# Tuning a nanobody against an Rha family transcriptional regulator

An isoleucine on one of the target's helices sits ringed by nanobody side chains, with an arginine and two glutamates close by on the same helix. The target is an Rha family transcriptional regulator, or possibly one domain of it. All structures and binding effects here are predicted by computation, and none is measured in a laboratory.

Target sequence: MKNPFEKLVEHFGSQNATAAALGVKQGTVSGWVRGVHGMAAEVAMRAEIVTNGEIKARDLRPSIPGHAA

Starting nanobody: QVQLVESGGGLVQTGDSLRLSCAASGRTSSIDIMGWFRQAPGKERELVAAILPPTGSPYYADFAKGRFTISRDNAKNMLYLRMSSLKPEDTAVYYCAALTFETSGDGKFAAFYWGQGTQVTVSS

Predicted complex (target, then binder):
Amino acid sequence: MKNPFEKLVEHFGSQNATAAALGVKQGTVSGWVRGVHGMAAEVAMRAEIVTNGEIKARDLRPSIPGHAA
Amino acid sequence: QVQLVESGGGLVQTGDSLRLSCAASGRTSSIDIMGWFRQAPGKERELVAAILPPTGSPYYADFAKGRFTISRDNAKNMLYLRMSSLKPEDTAVYYCAALTFETSGDGKFAAFYWGQGTQVTVSS
């Protein structure tokens, strides 16, 4: 399965379009795709809403589910 | 500065239905998305359902599909969540949220506004 951040960018068509849809800077999106930093929980939930569920918040924050589940 | 007030929570039994309401006031023209979220004891807050103004297109999390219905009354700035076939696992604090999307000095800016939450408890 492809990197969920790459899927997110593909959904919107570009990193710039992704940033605009989520209300963040393009550099923030680049950092997600490169794995330099993670996505905040609120931003992940926003992403799930604006993609109509095609990209799930849990997939954008997979490092969280591993801590107990 | 958006104010959100939830109501309709309470104690119900497994299988019951419940309708939550959320009244939005203040700078409601800046609201892009309204939605319902929930946080169960010991869990992270999670999306339940959202609706996109002005089109009114609904989105549901997987666990809510088929049991929950989100709706909005644009004239009254009210958001509703009708929950049916309730289960003990639906026990949580339910929050109304407004996602604003407006341009200001630094460009495009999105923010979350939260209500104080309403408790829903589903007993077995």
């Amino acid at each position: 399965m492809k990197n969920p951040f790459e899927k997110l960018v593909e959904h919107f068509g570009s990193q710039n379009a992704t940033a605009a849809a989520l209300g963040v800077k393009q550099g923030t999106v680049s950092g997600w795709v490169r794995g330099v930093h993670g996505m905040a929980a609120e931003v992940a939930m926003r992403a799930e809403i604006v993609t109509n569920g095609e990209i799930k918040a849990r997939d954008l924050r997979p490092s969280i589910p591993g801590h107990a589940a | 500065q958006v104010q959100l007030v939830e109501s309709g929570g309470g104690l119900v039994q497994t299988g019951d239905s419940l309708r939550l309401s959320c009244a939005a006031s203040g700078r409601t023209s800046s609201i892009d998305i309204m939605g319902w979220f929930r946080q169960a004891p010991g869990k992270e807050r999670e999306l339940v359902a959202a609706i996109l103004p002005p089109t009114g297109s609904p989105y549901y999390a997987d666990f809510a599909k088929g049991r929950f219905t989100i709706s909005r009354d644009n004239a009254k700035n009210m958001l509703y969540l009708r929950m049916s076939s309730l289960k003990p696992e639906d026990t949580a604090v339910y929050y109304c949220a407004a996602l604003t999307f407006e341009t200001s000095g630094d460009g495009k800016f999105a923010a979350f506004y939260w209500g104080q939450g309403t408790q829903v408890t589903v007993s077995s």

Numbering runs sequentially along each chain and follows no antibody scheme. At the start, the nanobody's Ile33, Leu47, Ala50 and Leu52 surround target Ile49, while its Leu99, Ala110 and Phe112 lie against target Arg46. Every substitution is made in the nanobody, on the running best.

## 1. Y59H

Y59H is expected to reduce affinity. In CDR2, Tyr59 hydrogen-bonds to target Glu48 and rests against Glu48, Asn52 and Gly53. The histidine variant has no reliable pose, so its contacts can't be compared.

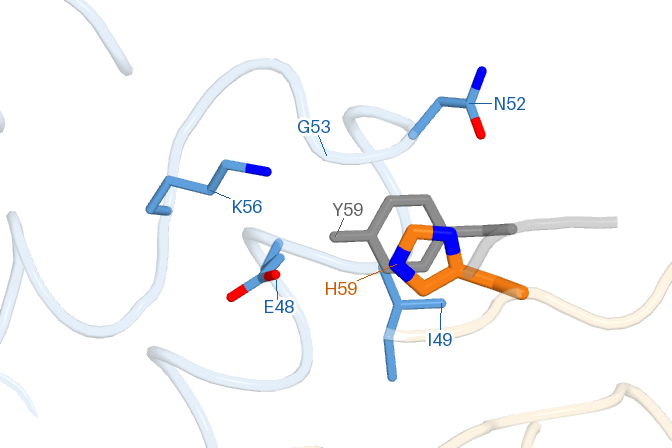
Y59H near target Glu48, Asn52 and Gly53, with the old side chain gray, the new one orange and target residues blue. The close-ups each come from a single predicted structure, whose polar contacts are dashed; some don't hold up in repeat predictions, and the text doesn't count them.

## 2. I33N and F101A

Together, I33N and F101A are far inferior by the score. Ile33 in CDR1 covers target Ile49, while Phe101 in CDR3 only grazes target Ala20, Ala21 and Gly23. The variant's placement is uncertain. Losing hydrophobic surface is a plausible cause, but neither substitution can be singled out.

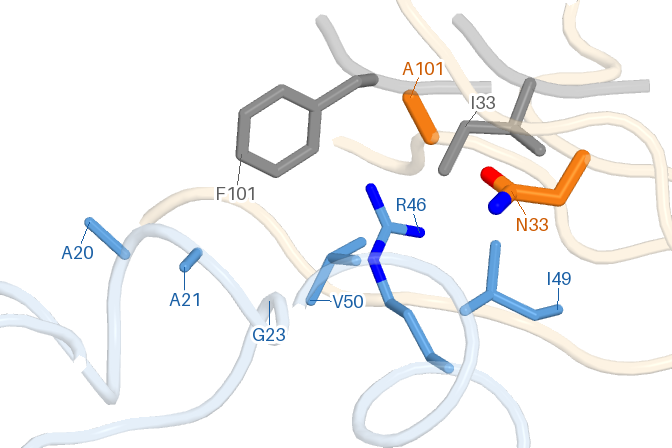
I33N and F101A with target Ala20, Ala21, Gly23, Arg46 and Ile49.

## 3. L52Q and F101M

The pair L52Q and F101M is expected to enhance affinity. In CDR2, Gln52 keeps leucine's contact with target Ile49, extends to Val50 and hydrogen-bonds to the Ile49 backbone, which leucine's side chain cannot do. Flexible Met101 settles against target Gly23, which phenylalanine only brushed. Either could be responsible, and both enter the running best.

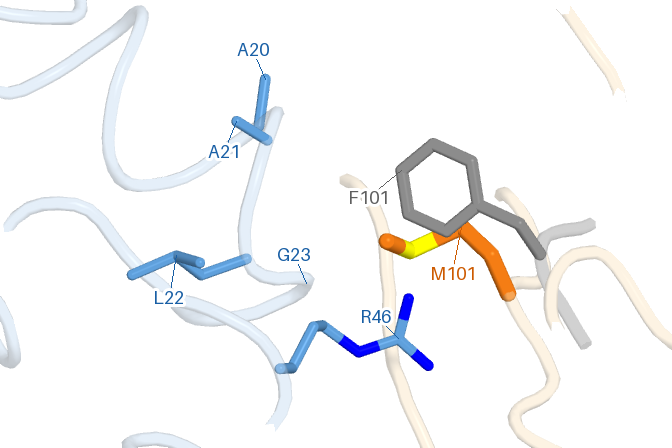
F101M beside target Ala20, Ala21, Leu22 and Gly23.

## 4. Y59H

On this new background, Y59H is inferior by the score. His59 only skims target Glu48, Asn52 and Gly53, without tyrosine's hydrogen bond, and nanobody Gln52 stops packing against target Ile49. The shorter ring probably lacks the necessary reach.

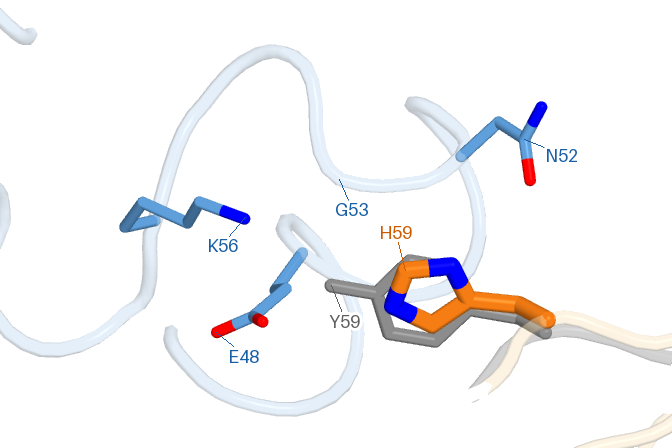
Y59H with target Glu48, Asn52, Gly53 and Lys56.

## 5. D32L and A50M

Combining D32L with A50M is expected to reduce affinity sharply. Asp32 in CDR1 forms a salt bridge with target Arg46, and Ala50 in CDR2 sits against target Ile49. No dependable pose emerges for the variant. Leucine removes the charge and methionine may crowd Ile49, but their effects can't be separated.

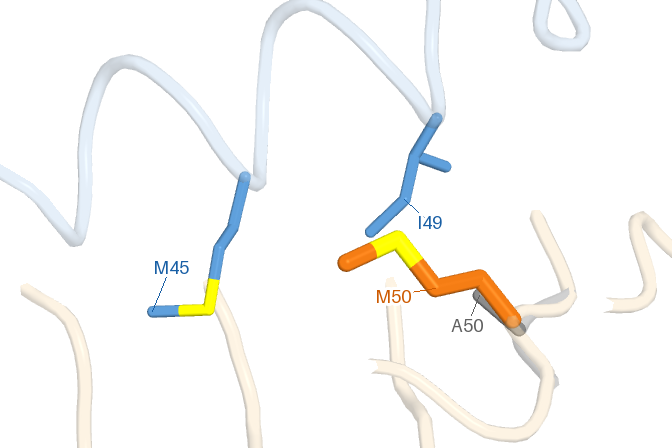
A50M near target Met45 and Ile49, with the variant laid onto the earlier design's pose.

## 6. D106E

D106E leaves predicted affinity about the same. Neither acid holds a steady target contact from this CDR3 position in this comparison, so the extra length apparently adds little. Asp106 stays.

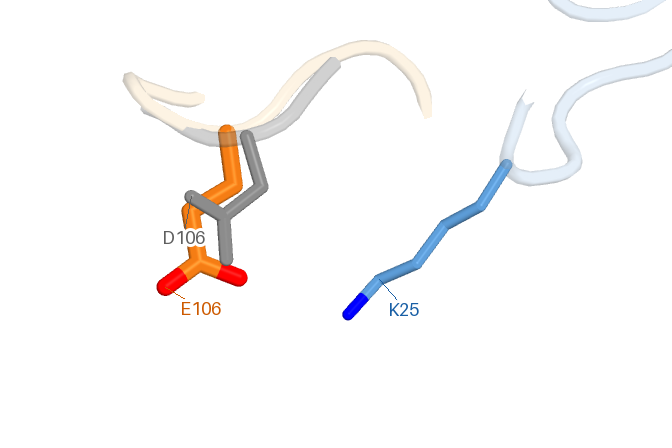
D106E and target Lys25.

## 7. L99F

By the score, L99F is superior. Leu99 in CDR3 touches target Arg46, and the larger phenylalanine spans both Arg46 and Ile49. Nanobody Ile33, Phe112 and Trp114 gain packing against target Arg46, Val43 and Glu42, respectively. Fuller packing seems to outweigh a lost hydrogen bond between the nanobody's Thr100 backbone and Arg46. Phe99 is carried forward.

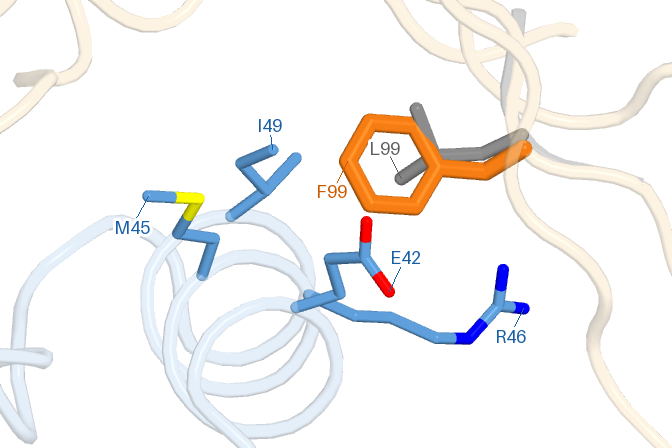
L99F with target Glu42, Met45, Arg46 and Ile49.

## 8. D32Q

D32Q is expected to reduce affinity. The salt bridge to target Arg46 fades to a glancing contact, and nanobody Phe112 leaves target Val43. A new hydrogen bond from nanobody Tyr59 to target Lys56 does not make up the difference. Since glutamine is polar but neutral, the negative charge is probably what matters.

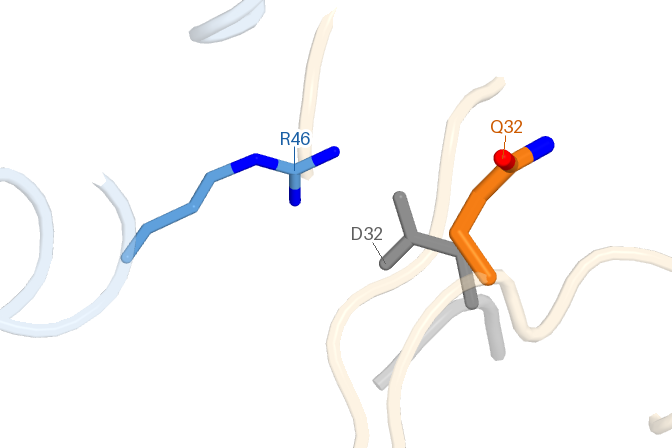
D32Q opposite target Arg46.

## 9. Y59W

With Y59W, the variant is far inferior by the score. Tryptophan still lies against target Glu48 and Asn52 but loses the Glu48 hydrogen bond and the Gly53 contact. Alongside the histidine results, this suggests that the site needs tyrosine's particular shape and hydroxyl.

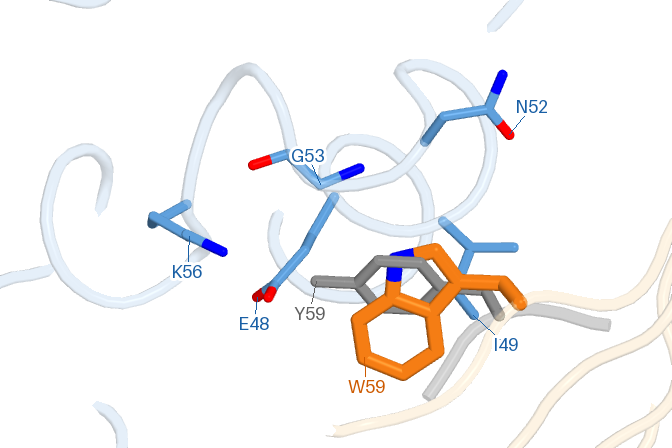
Y59W with target Glu48, Asn52 and Gly53.

## 10. F109Y and F112K

F109Y plus F112K, both in CDR3, is expected to reduce affinity greatly. Either ring at 109 rests on target Lys25. Lys112 keeps phenylalanine's contact with target Glu42 but loses Val43, and it brings positive charge near Arg46.

The nanobody's Thr100 backbone regains its bond to Arg46, but its Leu47 comes off target Glu48 and its Gln52 releases target Ile49. Lysine is the likelier cause, though neither substitution is tested alone.

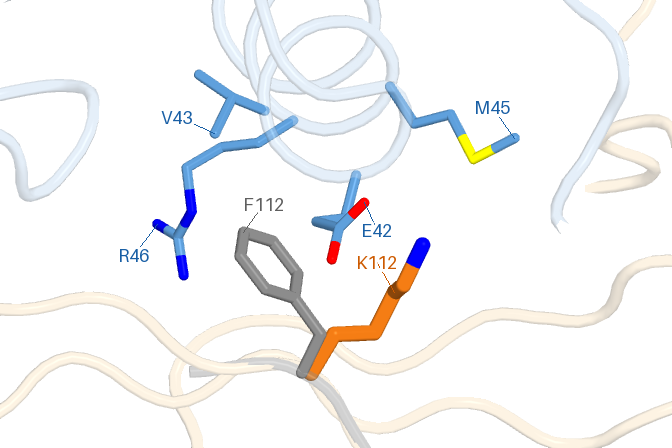
F112K among target Glu42, Val43, Met45 and Arg46.

## 11. F112Y

F112Y is expected to enhance affinity. Tyrosine preserves the ring's contacts with target Glu42 and Val43, and it also packs against and hydrogen-bonds to Arg46. The nanobody's Thr100 backbone bonds to that arginine again, although Ile33 loses touch with it. The hydroxyl appears to add a polar anchor while keeping the aromatic fit. Tyr112 joins the running best.

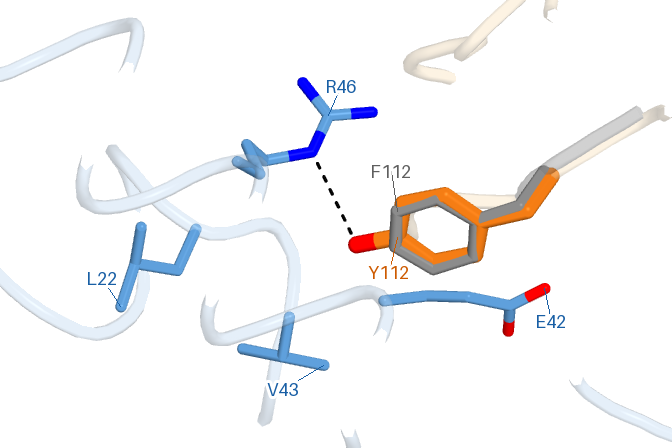
F112Y with target Leu22, Glu42, Val43 and Arg46.

## 12. S57H and Y112F

The variant with S57H and Y112F is inferior by the score. Position 57 in CDR2 has no stable target contact as serine or histidine. Phe112 gives up tyrosine's hold on target Arg46, and nanobody Gln52 loses its bond to the target Ile49 backbone, while nanobody Ile33 and Phe99 gain some packing. Given the previous variant, the missing hydroxyl probably explains the decline, though His57 may contribute.

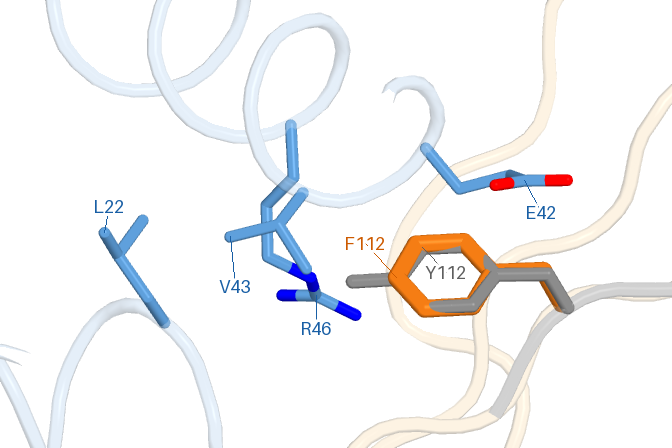
Y112F with target Leu22, Glu42, Val43 and Arg46.

## 13. A111M

By the score, A111M is roughly level with the running best. Alanine and methionine at this CDR3 position both make only marginal contact with target Arg46, so the added bulk seems to go unused. Nanobody Tyr112 loses its packing against Arg46 at little apparent cost. Ala111 stays.

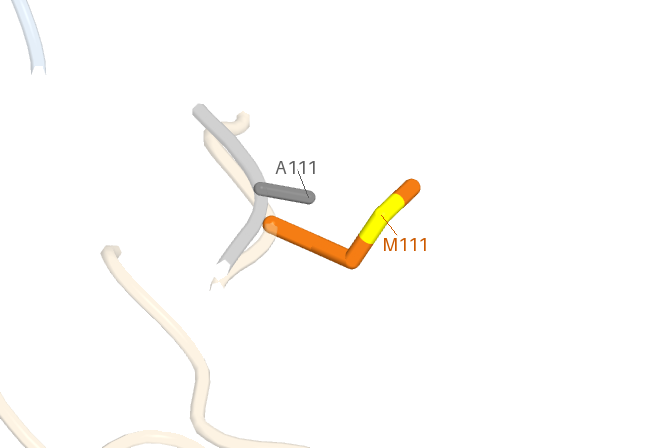
A111M, with no target residue close enough to be drawn.

## 14. T100G

T100G is expected to reduce affinity. The backbone hydrogen bond to target Arg46 survives, but nanobody Tyr112 no longer packs against Val43 or Arg46, even as nanobody Phe109 picks up target Val24. Glycine may loosen CDR3, which would mean threonine helps position other side chains.

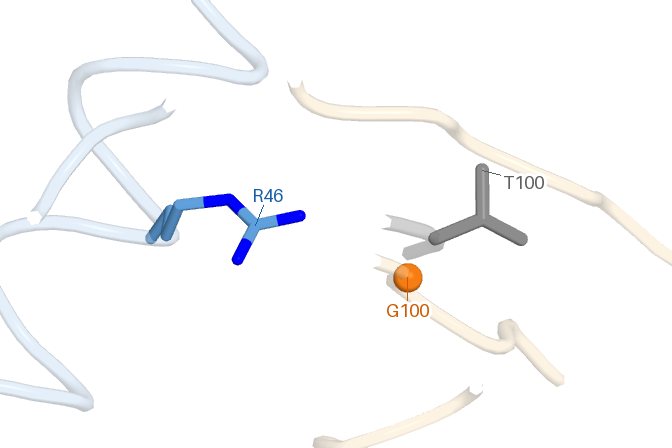
T100G beside target Arg46.

## 15. F109S

F109S makes essentially no difference to predicted affinity. In this comparison, phenylalanine and serine both just brush target Gly23, and nanobody Phe99 gains contact with target Met45. The ring looks dispensable, but Phe109 remains in the running best.

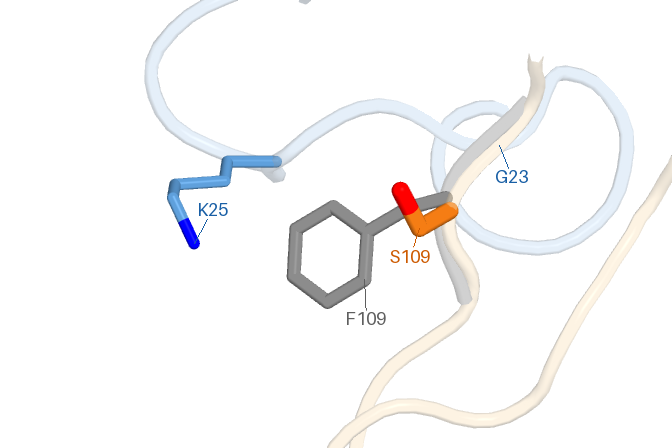
F109S near target Gly23 and Lys25.

## 16. I33Q

I33Q is far inferior by the score. Glutamine still contacts target Ile49 and adds a hydrogen bond to Arg46. However, the nanobody's Thr100 and Tyr112 lose their own bonds to that arginine, and its Trp114 leaves target Met45. The amide may compete for Arg46 while covering Ile49 less well. The earlier variant containing Asn33 is also consistent with a hydrophobic preference here.

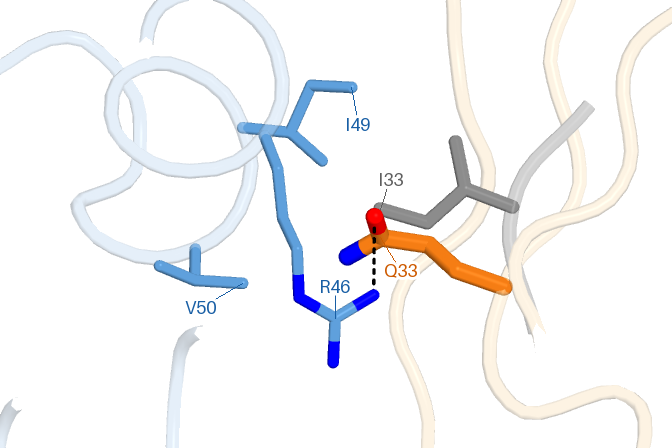
I33Q with target Arg46, Ile49 and Val50.

## What this target wants from a binder

The best design overall is variant 11, carrying L52Q, L99F, F101M and F112Y. It is far superior to the start by the score, and its interface is predicted with confidence.

Final nanobody: QVQLVESGGGLVQTGDSLRLSCAASGRTSSIDIMGWFRQAPGKERELVAAIQPPTGSPYYADFAKGRFTISRDNAKNMLYLRMSSLKPEDTAVYYCAAFTMETSGDGKFAAYYWGQGTQVTVSS

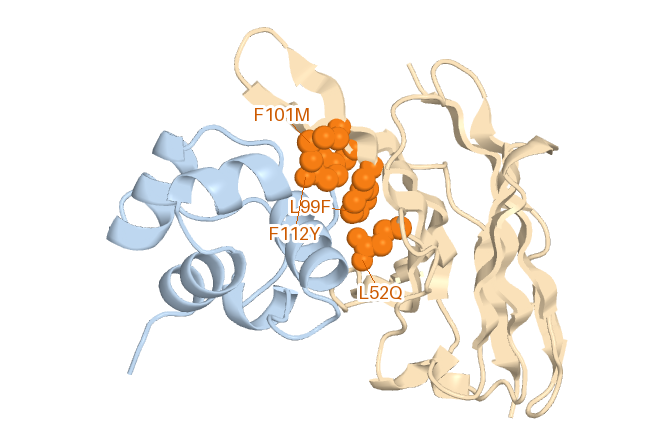
The final complex, with the target pale blue, the nanobody pale orange and side chains that differ from the start as orange spheres.

The predictions favor hydrophobic cover for target Ile49, supplied by nanobody Ile33, Leu47 and Ala50, with Gln52 bonding to the target backbone beside it. Around target Arg46, they favor a negative charge at 32, an aromatic ring at 99, threonine over glycine at 100, and tyrosine at 112. Target Glu48 is best served by nanobody Tyr59.

In the final model, framework Phe37 and Trp114 cover target Met45, and Trp114 bonds to Glu42. Nanobody Met101 and Ala110 meet the target loop at Gly23, and Asp106 pairs with target Lys25. The substitutions tried singly at 106, 109 and 111 matter little.

The predictions argue against neutralizing Asp32, putting an amide at 33, swapping Tyr59 for histidine or tryptophan, and placing glycine at 100. Methionine at 50 and lysine at 112 are also suspect, though each appears only in a pair. Above all, the models favor new hydrogen bonds that preserve the existing packing and leave the partners of target Arg46 in place.